The binder covered the edge of a β-sheet, along with the neighbouring helix and loops, on a Bet v I/Major latex protein domain-containing protein from Papaver. Every structure and binding outcome here came from prediction, and nothing was measured.

Target sequence: MAQIHRLHAEVELKNCTADQFYGFLKNEMTTLPQVIPHIFKSFQILAGDGKSEGTIWLSKVAMGTSHVEMAKEKIEAIDDESRTFSVSVVDGDILRMYPKFEYTLAVTPLVTQGSEQSCLLKLSVEYEKENEDVPHPHQYVEVATSSIKAIASHLANKS

Starting minibinder, 65 residues: MRSFTVTIPFERDGRRYTLTQTQYEDGDEIIFFARAERENGEEDPEAAVYLFDEGVEILRRRLAQ

Backbone model:
């Protein structure tokens, strides 16, 4: 029986609303190489409209100073009401270590002192390890949270 | 950037774990991350998930001191 693991992280954004961040995810992901070029070297829609379940994209992401990882990822689920979507890796070298790799991001308003100027992002990564010697994929969680920070900084500077 | 970490012992199903809850604060962003280890040093991500919110609560209480 394959064992499913899960990692979790949360990011609180003090100057970004849930609608701002979710809107970027829905409509502006193809701009990632321009917005955060130190992380995303390319981002291309291969199939679908870029906004719906079944969309497949190809990304090239910096993993350290000299390594770029390429992956094809598929949007598995979208719920606009809860501002949640899930993406699975369908092709890429990451599958050699993690034959199942899926992440879910939920963006919720964070109300503090009567203000919705901030939001909370909950990141969950579900995966299988190829074998017990494979480390847990903390590096991929760190890249994801770094990307969230960089996107938030970009959105805060759009005034 | 500021980083705050708390280490919390807990017990589940007769086994002892150590939860390490971390907060990284950088300007307008705060990242919360948790790891749980069994007594033998082996990481248990499921334990970290189940206790994530409790770990954040404890961390926030210690920061308020």
């Amino acid at each position: 029986m394959a064992q499913i693991h899960r990692l979790h992280a949360e990011v609180e954004l003090k100057n970004c609303t849930a609608d701002q961040f979710y809107g970027f995810l829905k409509n502006e992901m193809t701009t990632l190489p321009q917005v955060i070029p130190h992380i995303f070297k390319s981002f291309q829609i291969l199939a679908g409209d870029g906004k719906s379940e079944g969309t497949i994209w190809l990304s090239k992401v910096a993993m350290g100073t000299s390594h770029v990882e390429m992956a094809k990822e598929k949007i598995e689920a979208i719920d606009d009401e809860s501002r949640t979507f899930s993406v699975s890796v369908v092709d890429g070298d990451i599958l050699r270590m993690y034959p199942k790799f899926e992440y879910t991001l939920a963006v919720t308003p964070l109300v503090t002192q009567g203000s919705e100027q901030s939001c909370l992002l909950k990141l969950s990564v579900e995966y299988e390890k190829e074998n017990e010697d494979v480390p847990h994929p903390h590096q991929y969680v760190e890249v994801a949270t770094s990307s969230i920070k960089a996107i938030a900084s970009h959105l805060a500077n759009k005034s | 950037m500021r980083s705050f970490t708390v280490t919390i012992p807990f017990e589940r199903d007769g086994r002892r774990y150590t939860l390490t809850q971390t907060q990284y604060e950088d300007g307008d962003e705060i990242i919360f991350f948790a790891r749980a280890e069994r007594e033998n040093g082996e990481e248990d991500p499921e334990a970290a998930v189940y206790l994530f919110d409790e770990g954040v609560e404890i961390l926030r209480r210690r920061l308020a001191q």

The binder's third strand paired with the target's sheet through backbone hydrogen bonds from D28, I30 and F32 to target K14, E12 and E10, respectively. Binder E43 and P45 lay by the target's H136, and the binder's helix ran along target R6 to E10. Each design made one edit to the baseline, the best design so far, beginning with this sequence.

## Design 1: F52H

F52, on the binder's helix, rested against target H8, A9 and E10. For binding to the target, F52H was predicted to be highly detrimental. The variant could not be placed reliably, perhaps because the smaller, more polar histidine ring covered this strand poorly.

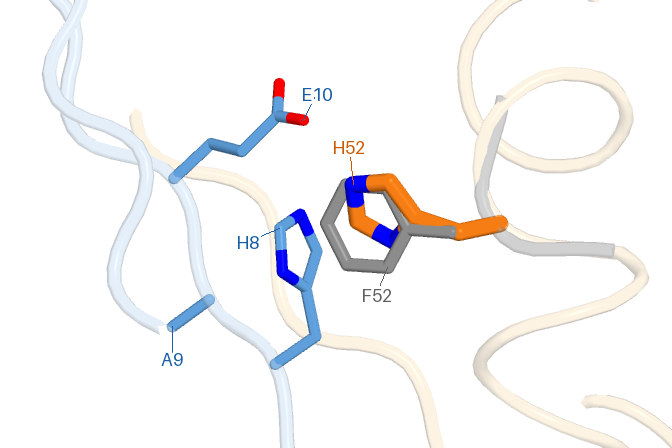
F52H overlaid on the earlier pose, with the old side chain gray, the new one orange and target H8, A9 and E10 blue. Only one of the repeated predictions is pictured each time, with dashes for its possible hydrogen bonds; the text goes by what most predictions agree on, which may be fewer bonds.

## Design 2: F52I

F52I put a branched aliphatic side chain in place of the same ring over target H8 to E10. Here predicted binding deteriorated sharply. No convincing complex emerged, suggesting that hydrophobicity alone could not replace phenylalanine.

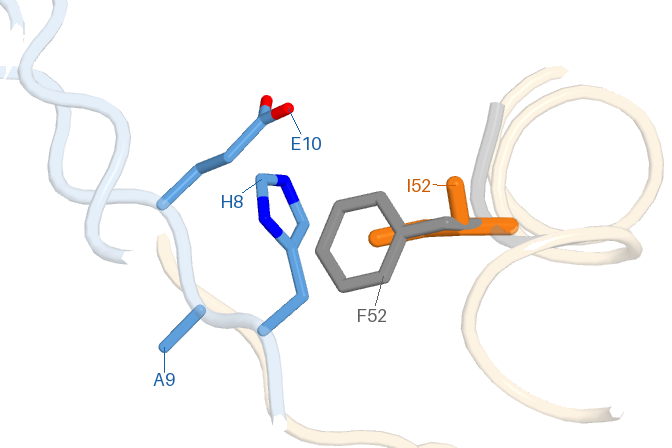
F52I overlaid on the earlier pose beside target H8, A9 and E10.

## Design 3: E29N

E29, on the binder's pairing strand, touched target L13 and K149. Built from the baseline, the E29N variant was the stronger predicted binder, and it became the new baseline. N29 touched only L13, and binder E25 lost its salt bridge to target K14. The contacts did not explain the gain, though removing a charge beside a leucine may have helped.

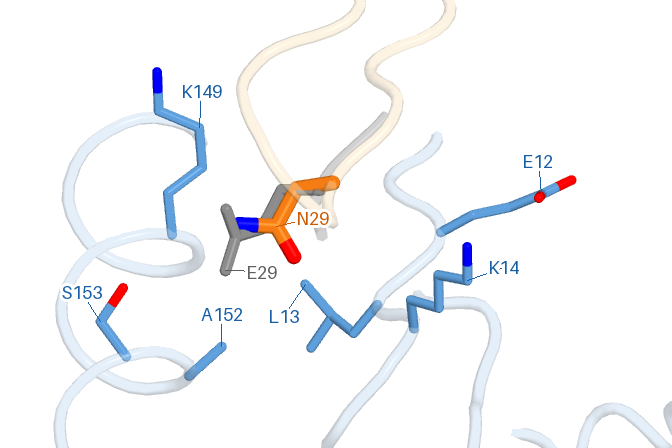
E29N with target E12, L13, K14, K149, A152 and S153.

## Design 4: F52L

F52L replaced the binder's ring against target H8, A9 and E10 with leucine. The variant's predicted affinity decreased steeply. Its placement was uncertain, and taken with histidine and isoleucine, this suggested that the site suited a broad, flat, nonpolar side chain.

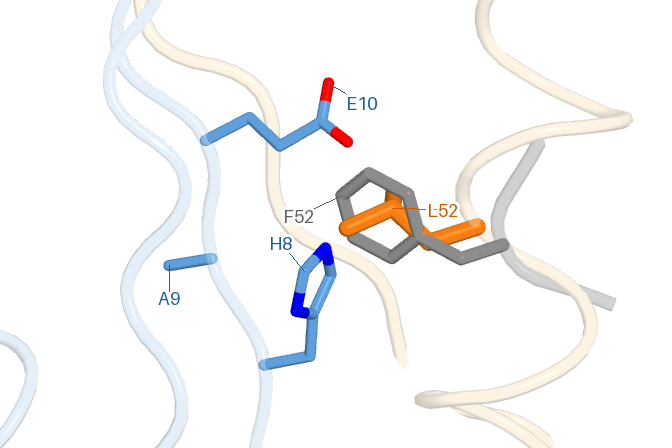
F52L with target H8, A9 and E10.

## Design 5: E43I

E43, in a binder loop, lay against target H136 and H138 and hydrogen-bonded to H138. For modelled binding, E43I was severely detrimental. There was no dependable pose to inspect, but isoleucine's side chain cannot make that hydrogen bond, a plausible cause of the loss.

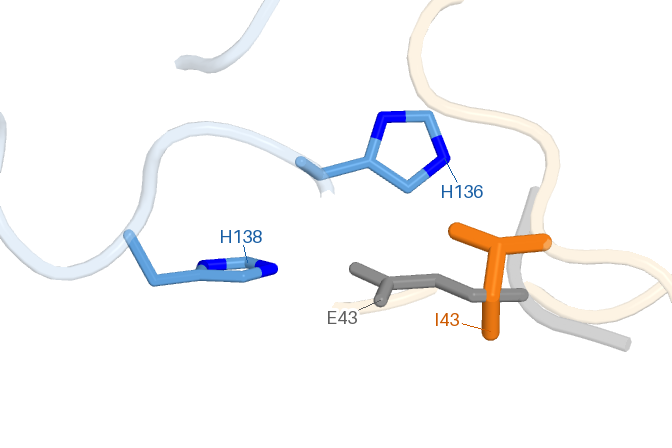
E43I with target H136 and H138.

## Design 6: E43Y

E43Y exchanged the glutamate at those two target histidines for tyrosine. The takeaway was that computed binding deteriorated badly. The binder found no clear position on the target. Tyrosine can hydrogen-bond, but its bulky, uncharged ring probably could not mimic a carboxylate.

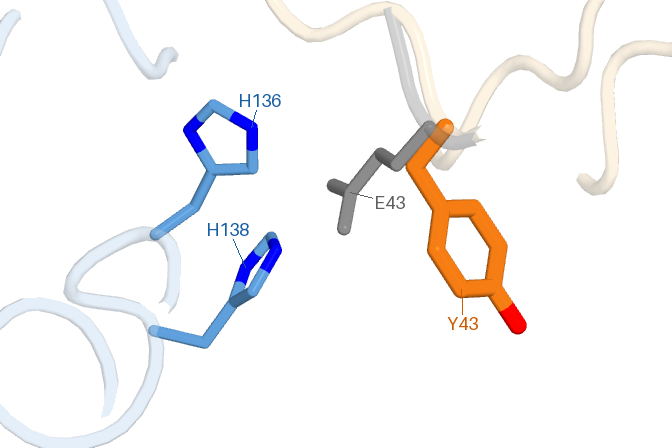
E43Y overlaid on the earlier pose beside target H136 and H138.

## Design 7: V49K

V49, on the binder's helix, leaned on target R6. Against the baseline, the V49K variant was predicted to be much the weaker binder. No trustworthy pose resulted. Lysine may have been repelled by the arginine while also giving up valine's compact nonpolar contact.

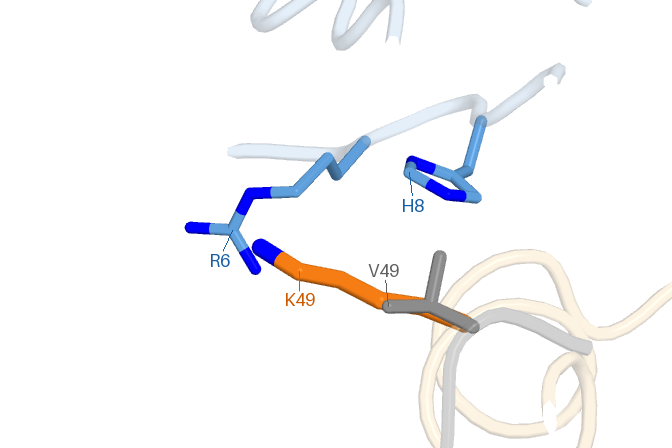
V49K overlaid on the earlier pose beside target R6 and H8.

## Design 8: E43D

E43D shortened the binder side chain that reached target H136 and H138 by one methylene. The variant's expected affinity decreased greatly. The complex was poorly defined even though the charge was kept, so glutamate's reach probably mattered too.

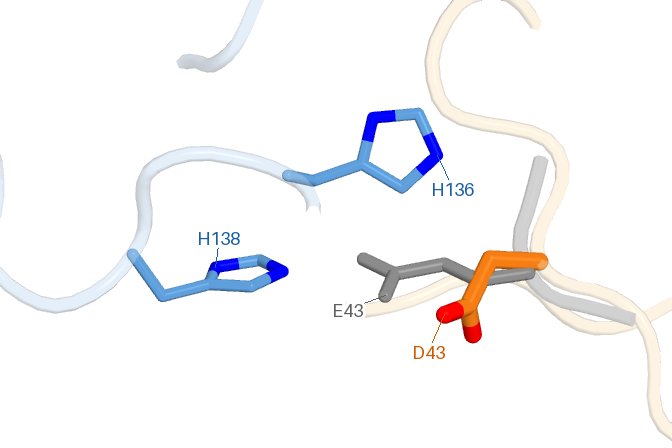
E43D overlaid on the earlier pose beside target H136 and H138.

## Design 9: F32I

In the baseline, binder F32 shared a backbone hydrogen bond with target E10 and lay across E10 and E12. For predicted binding, F32I was highly beneficial, and it joined E29N in the baseline. I32 kept those contacts, binder N29 gained target K149, and binder F52 lost target A9. With so little change in contacts, one possible explanation is that β-branched isoleucine steadied the pairing strand.

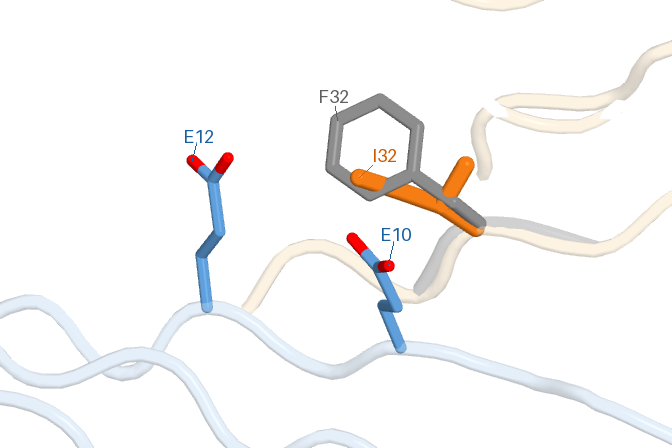
F32I with target E10 and E12.

## Design 10: D28N

Binder D28, in the loop before that strand, paired with the backbone of target K14 and both touched and hydrogen-bonded to N15. With D28N, predicted binding held about steady, and the baseline kept D28. N28 retained the backbone bond and touched both residues but lost the bond to N15, while binder E46 gained a salt bridge to target R6. The backbone pairing may have counted for more than the charge.

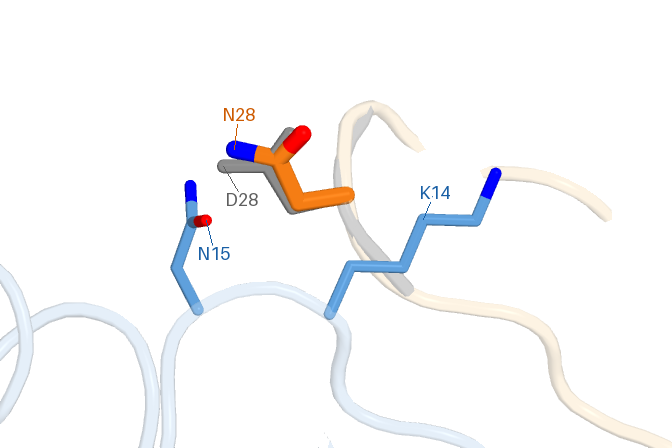
D28N with target K14 and N15.

## Design 11: R35L

R35, further along the binder's third strand, sat against target H138. Made from the baseline, the R35L variant was by far the weaker binder in the prediction. L35 only grazed target L7, and the binder moved. Its D28 lost the backbone pairing with target K14 and the bond to N15, and its N29 left target L13. A different bond from D28 to the K14 backbone and new contacts from binder Y24 and D28 to target K149 did not compensate. Arginine's reach to H138 may have helped hold the binder in place.

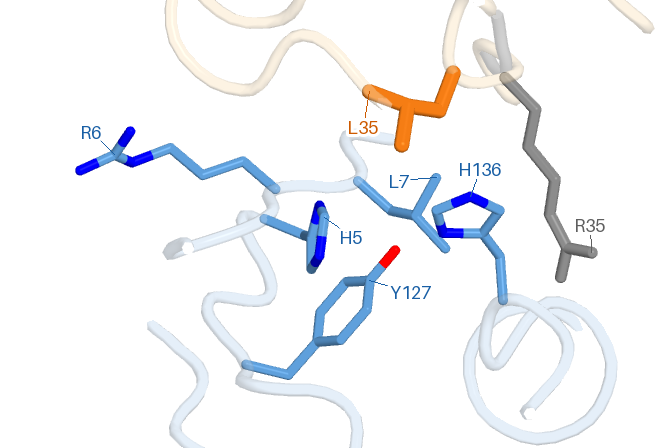
R35L, with the old binder overlaid on the new pose, beside target H5, R6, L7, Y127 and H136.

## Design 12: P45A

P45, early in the binder's helix, nestled against target L7 and H136. The P45A variant's computed affinity decreased sharply. No reliable arrangement was found. Proline's ring probably supplied both contact surface and rigidity next to the loop carrying E43.

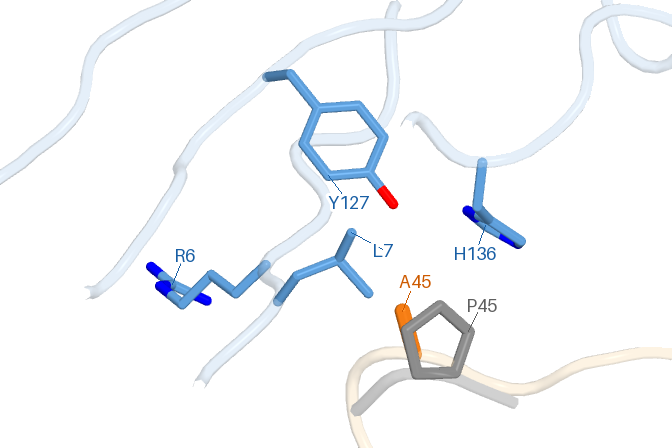
P45A with target R6, L7, Y127 and H136.

## Design 13: N29V

Binder N29 now touched target L13 and K149. For binding, N29V was predicted to be beneficial, and it was carried forward alongside F32I. V29 kept both partners. Binder D28 gained packing against target K14 but lost its bond to N15, and binder I32 stopped packing against target E10. Valine likely suited both the strand and the nonpolar surface formed by the leucine and the lysine's hydrocarbon stem.

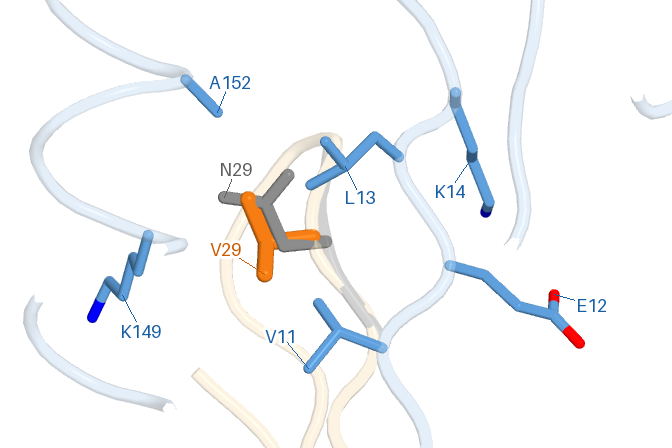
N29V with target V11, E12, L13, K14, K149 and A152.

## Design 14: E46F

In this baseline, E46 on the binder's helix touched target H5 and hydrogen-bonded to it. The upshot of E46F was that modelled binding deteriorated. F46 made no consistent contact with the target. Elsewhere, binder E25 bridged to target K14, D28 bonded to target N15 and I30 touched target E12, but these apparently did not offset losing the polar contact at H5.

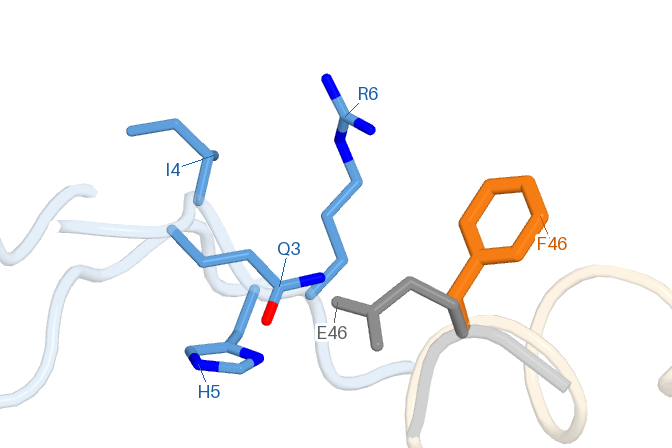
E46F with target Q3, I4, H5 and R6.

## Design 15: I32V

Binder I32 paired with the backbone of target E10 and rested on E12. Relative to the baseline, the I32V variant was predicted to be neither clearly stronger nor weaker, so I32 stayed. V32 kept the backbone bond but lost E12, which binder I30 picked up. This fitted the idea that β-branching mattered more here than size.

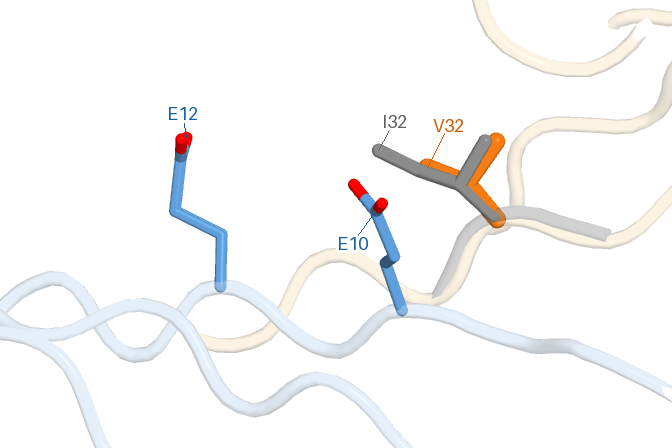
I32V with target E10 and E12.

## Design 16: E43I

E43I was made again, now with V29 and I32 present. Binder E43 still touched target H136 and H138 and hydrogen-bonded to the latter. The variant's predicted affinity decreased drastically. Again there was no credible pose, suggesting that the strand edits could not make up for this glutamate.

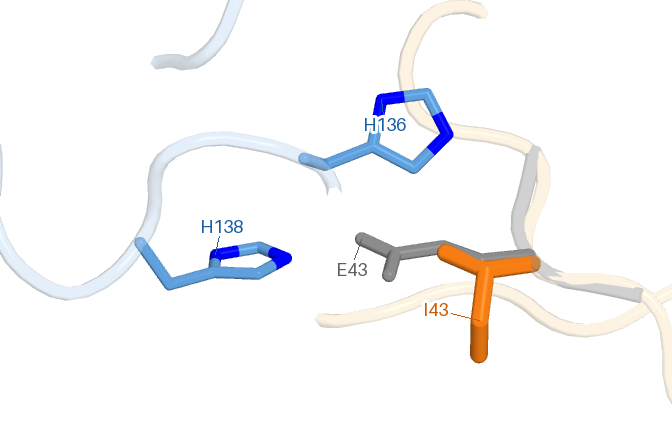
E43I overlaid on the earlier pose beside target H136 and H138.

## Design 17: Y24Q

Y24, on the binder's second strand, only brushed target K149. For predicted binding, Y24Q was essentially neutral, and it was not kept. Q24 had no lasting contact with the target, while binder I32 regained its packing against target E10. Position 24 seemed peripheral to the interface.

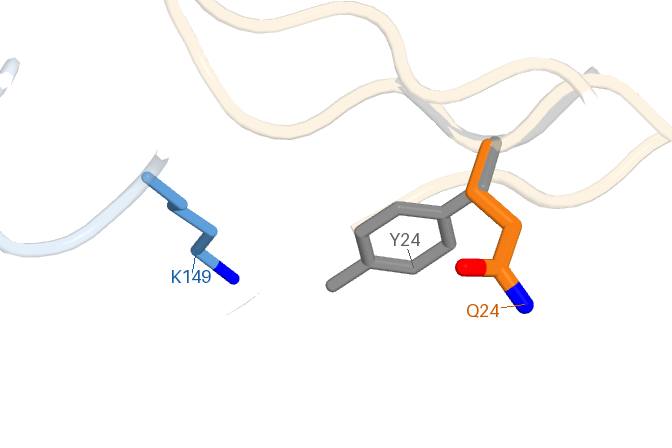
Y24Q with target K149.

## What this target wants from a binder

The best of the series was design 13, which differed from the start by E29V and F32I. It ranked far above the start in predicted binding, and its interface was modelled with confidence.

Final sequence: MRSFTVTIPFERDGRRYTLTQTQYEDGDVIIIFARAERENGEEDPEAAVYLFDEGVEILRRRLAQ

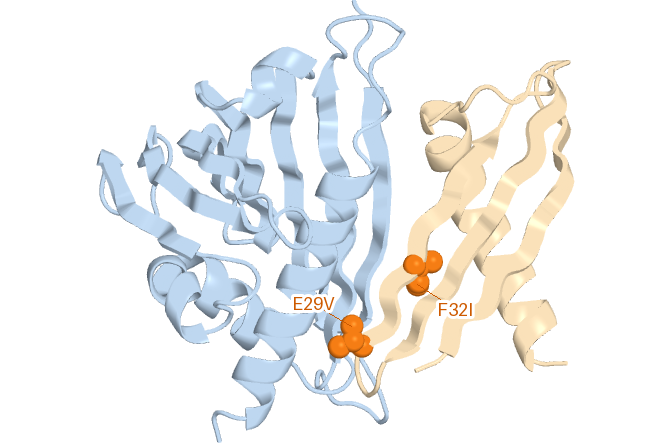
The final complex, with the target pale blue, the binder pale orange and the side chains that differ from the start as orange spheres.

The predictions favored a binder strand paired with target E10, E12 and K14, with β-branched, nonpolar side chains: valine at 29 against target L13 and K149, and isoleucine or valine at 32. Binder I30 and I31 also lined this interface, and in the final design binder D26 and R60 formed salt bridges to target K149 and E12, though none of these four was varied.

Beyond the paired stretch, the predictions favored keeping the binder's R35 and full-length E43 at target H138, P45 by target H136, E46 at target H5, compact V49 on target R6, and the F52 ring over target H8 and E10. Binder positions 24 and 28 each tolerated the amide tried there. The changes to avoid, on these predictions, were shortening E43 or removing its carboxylate, shrinking F52, trading P45 for alanine, putting lysine beside target R6, and placing hydrophobic residues at 35 or 46, where polar side chains met the target's histidines.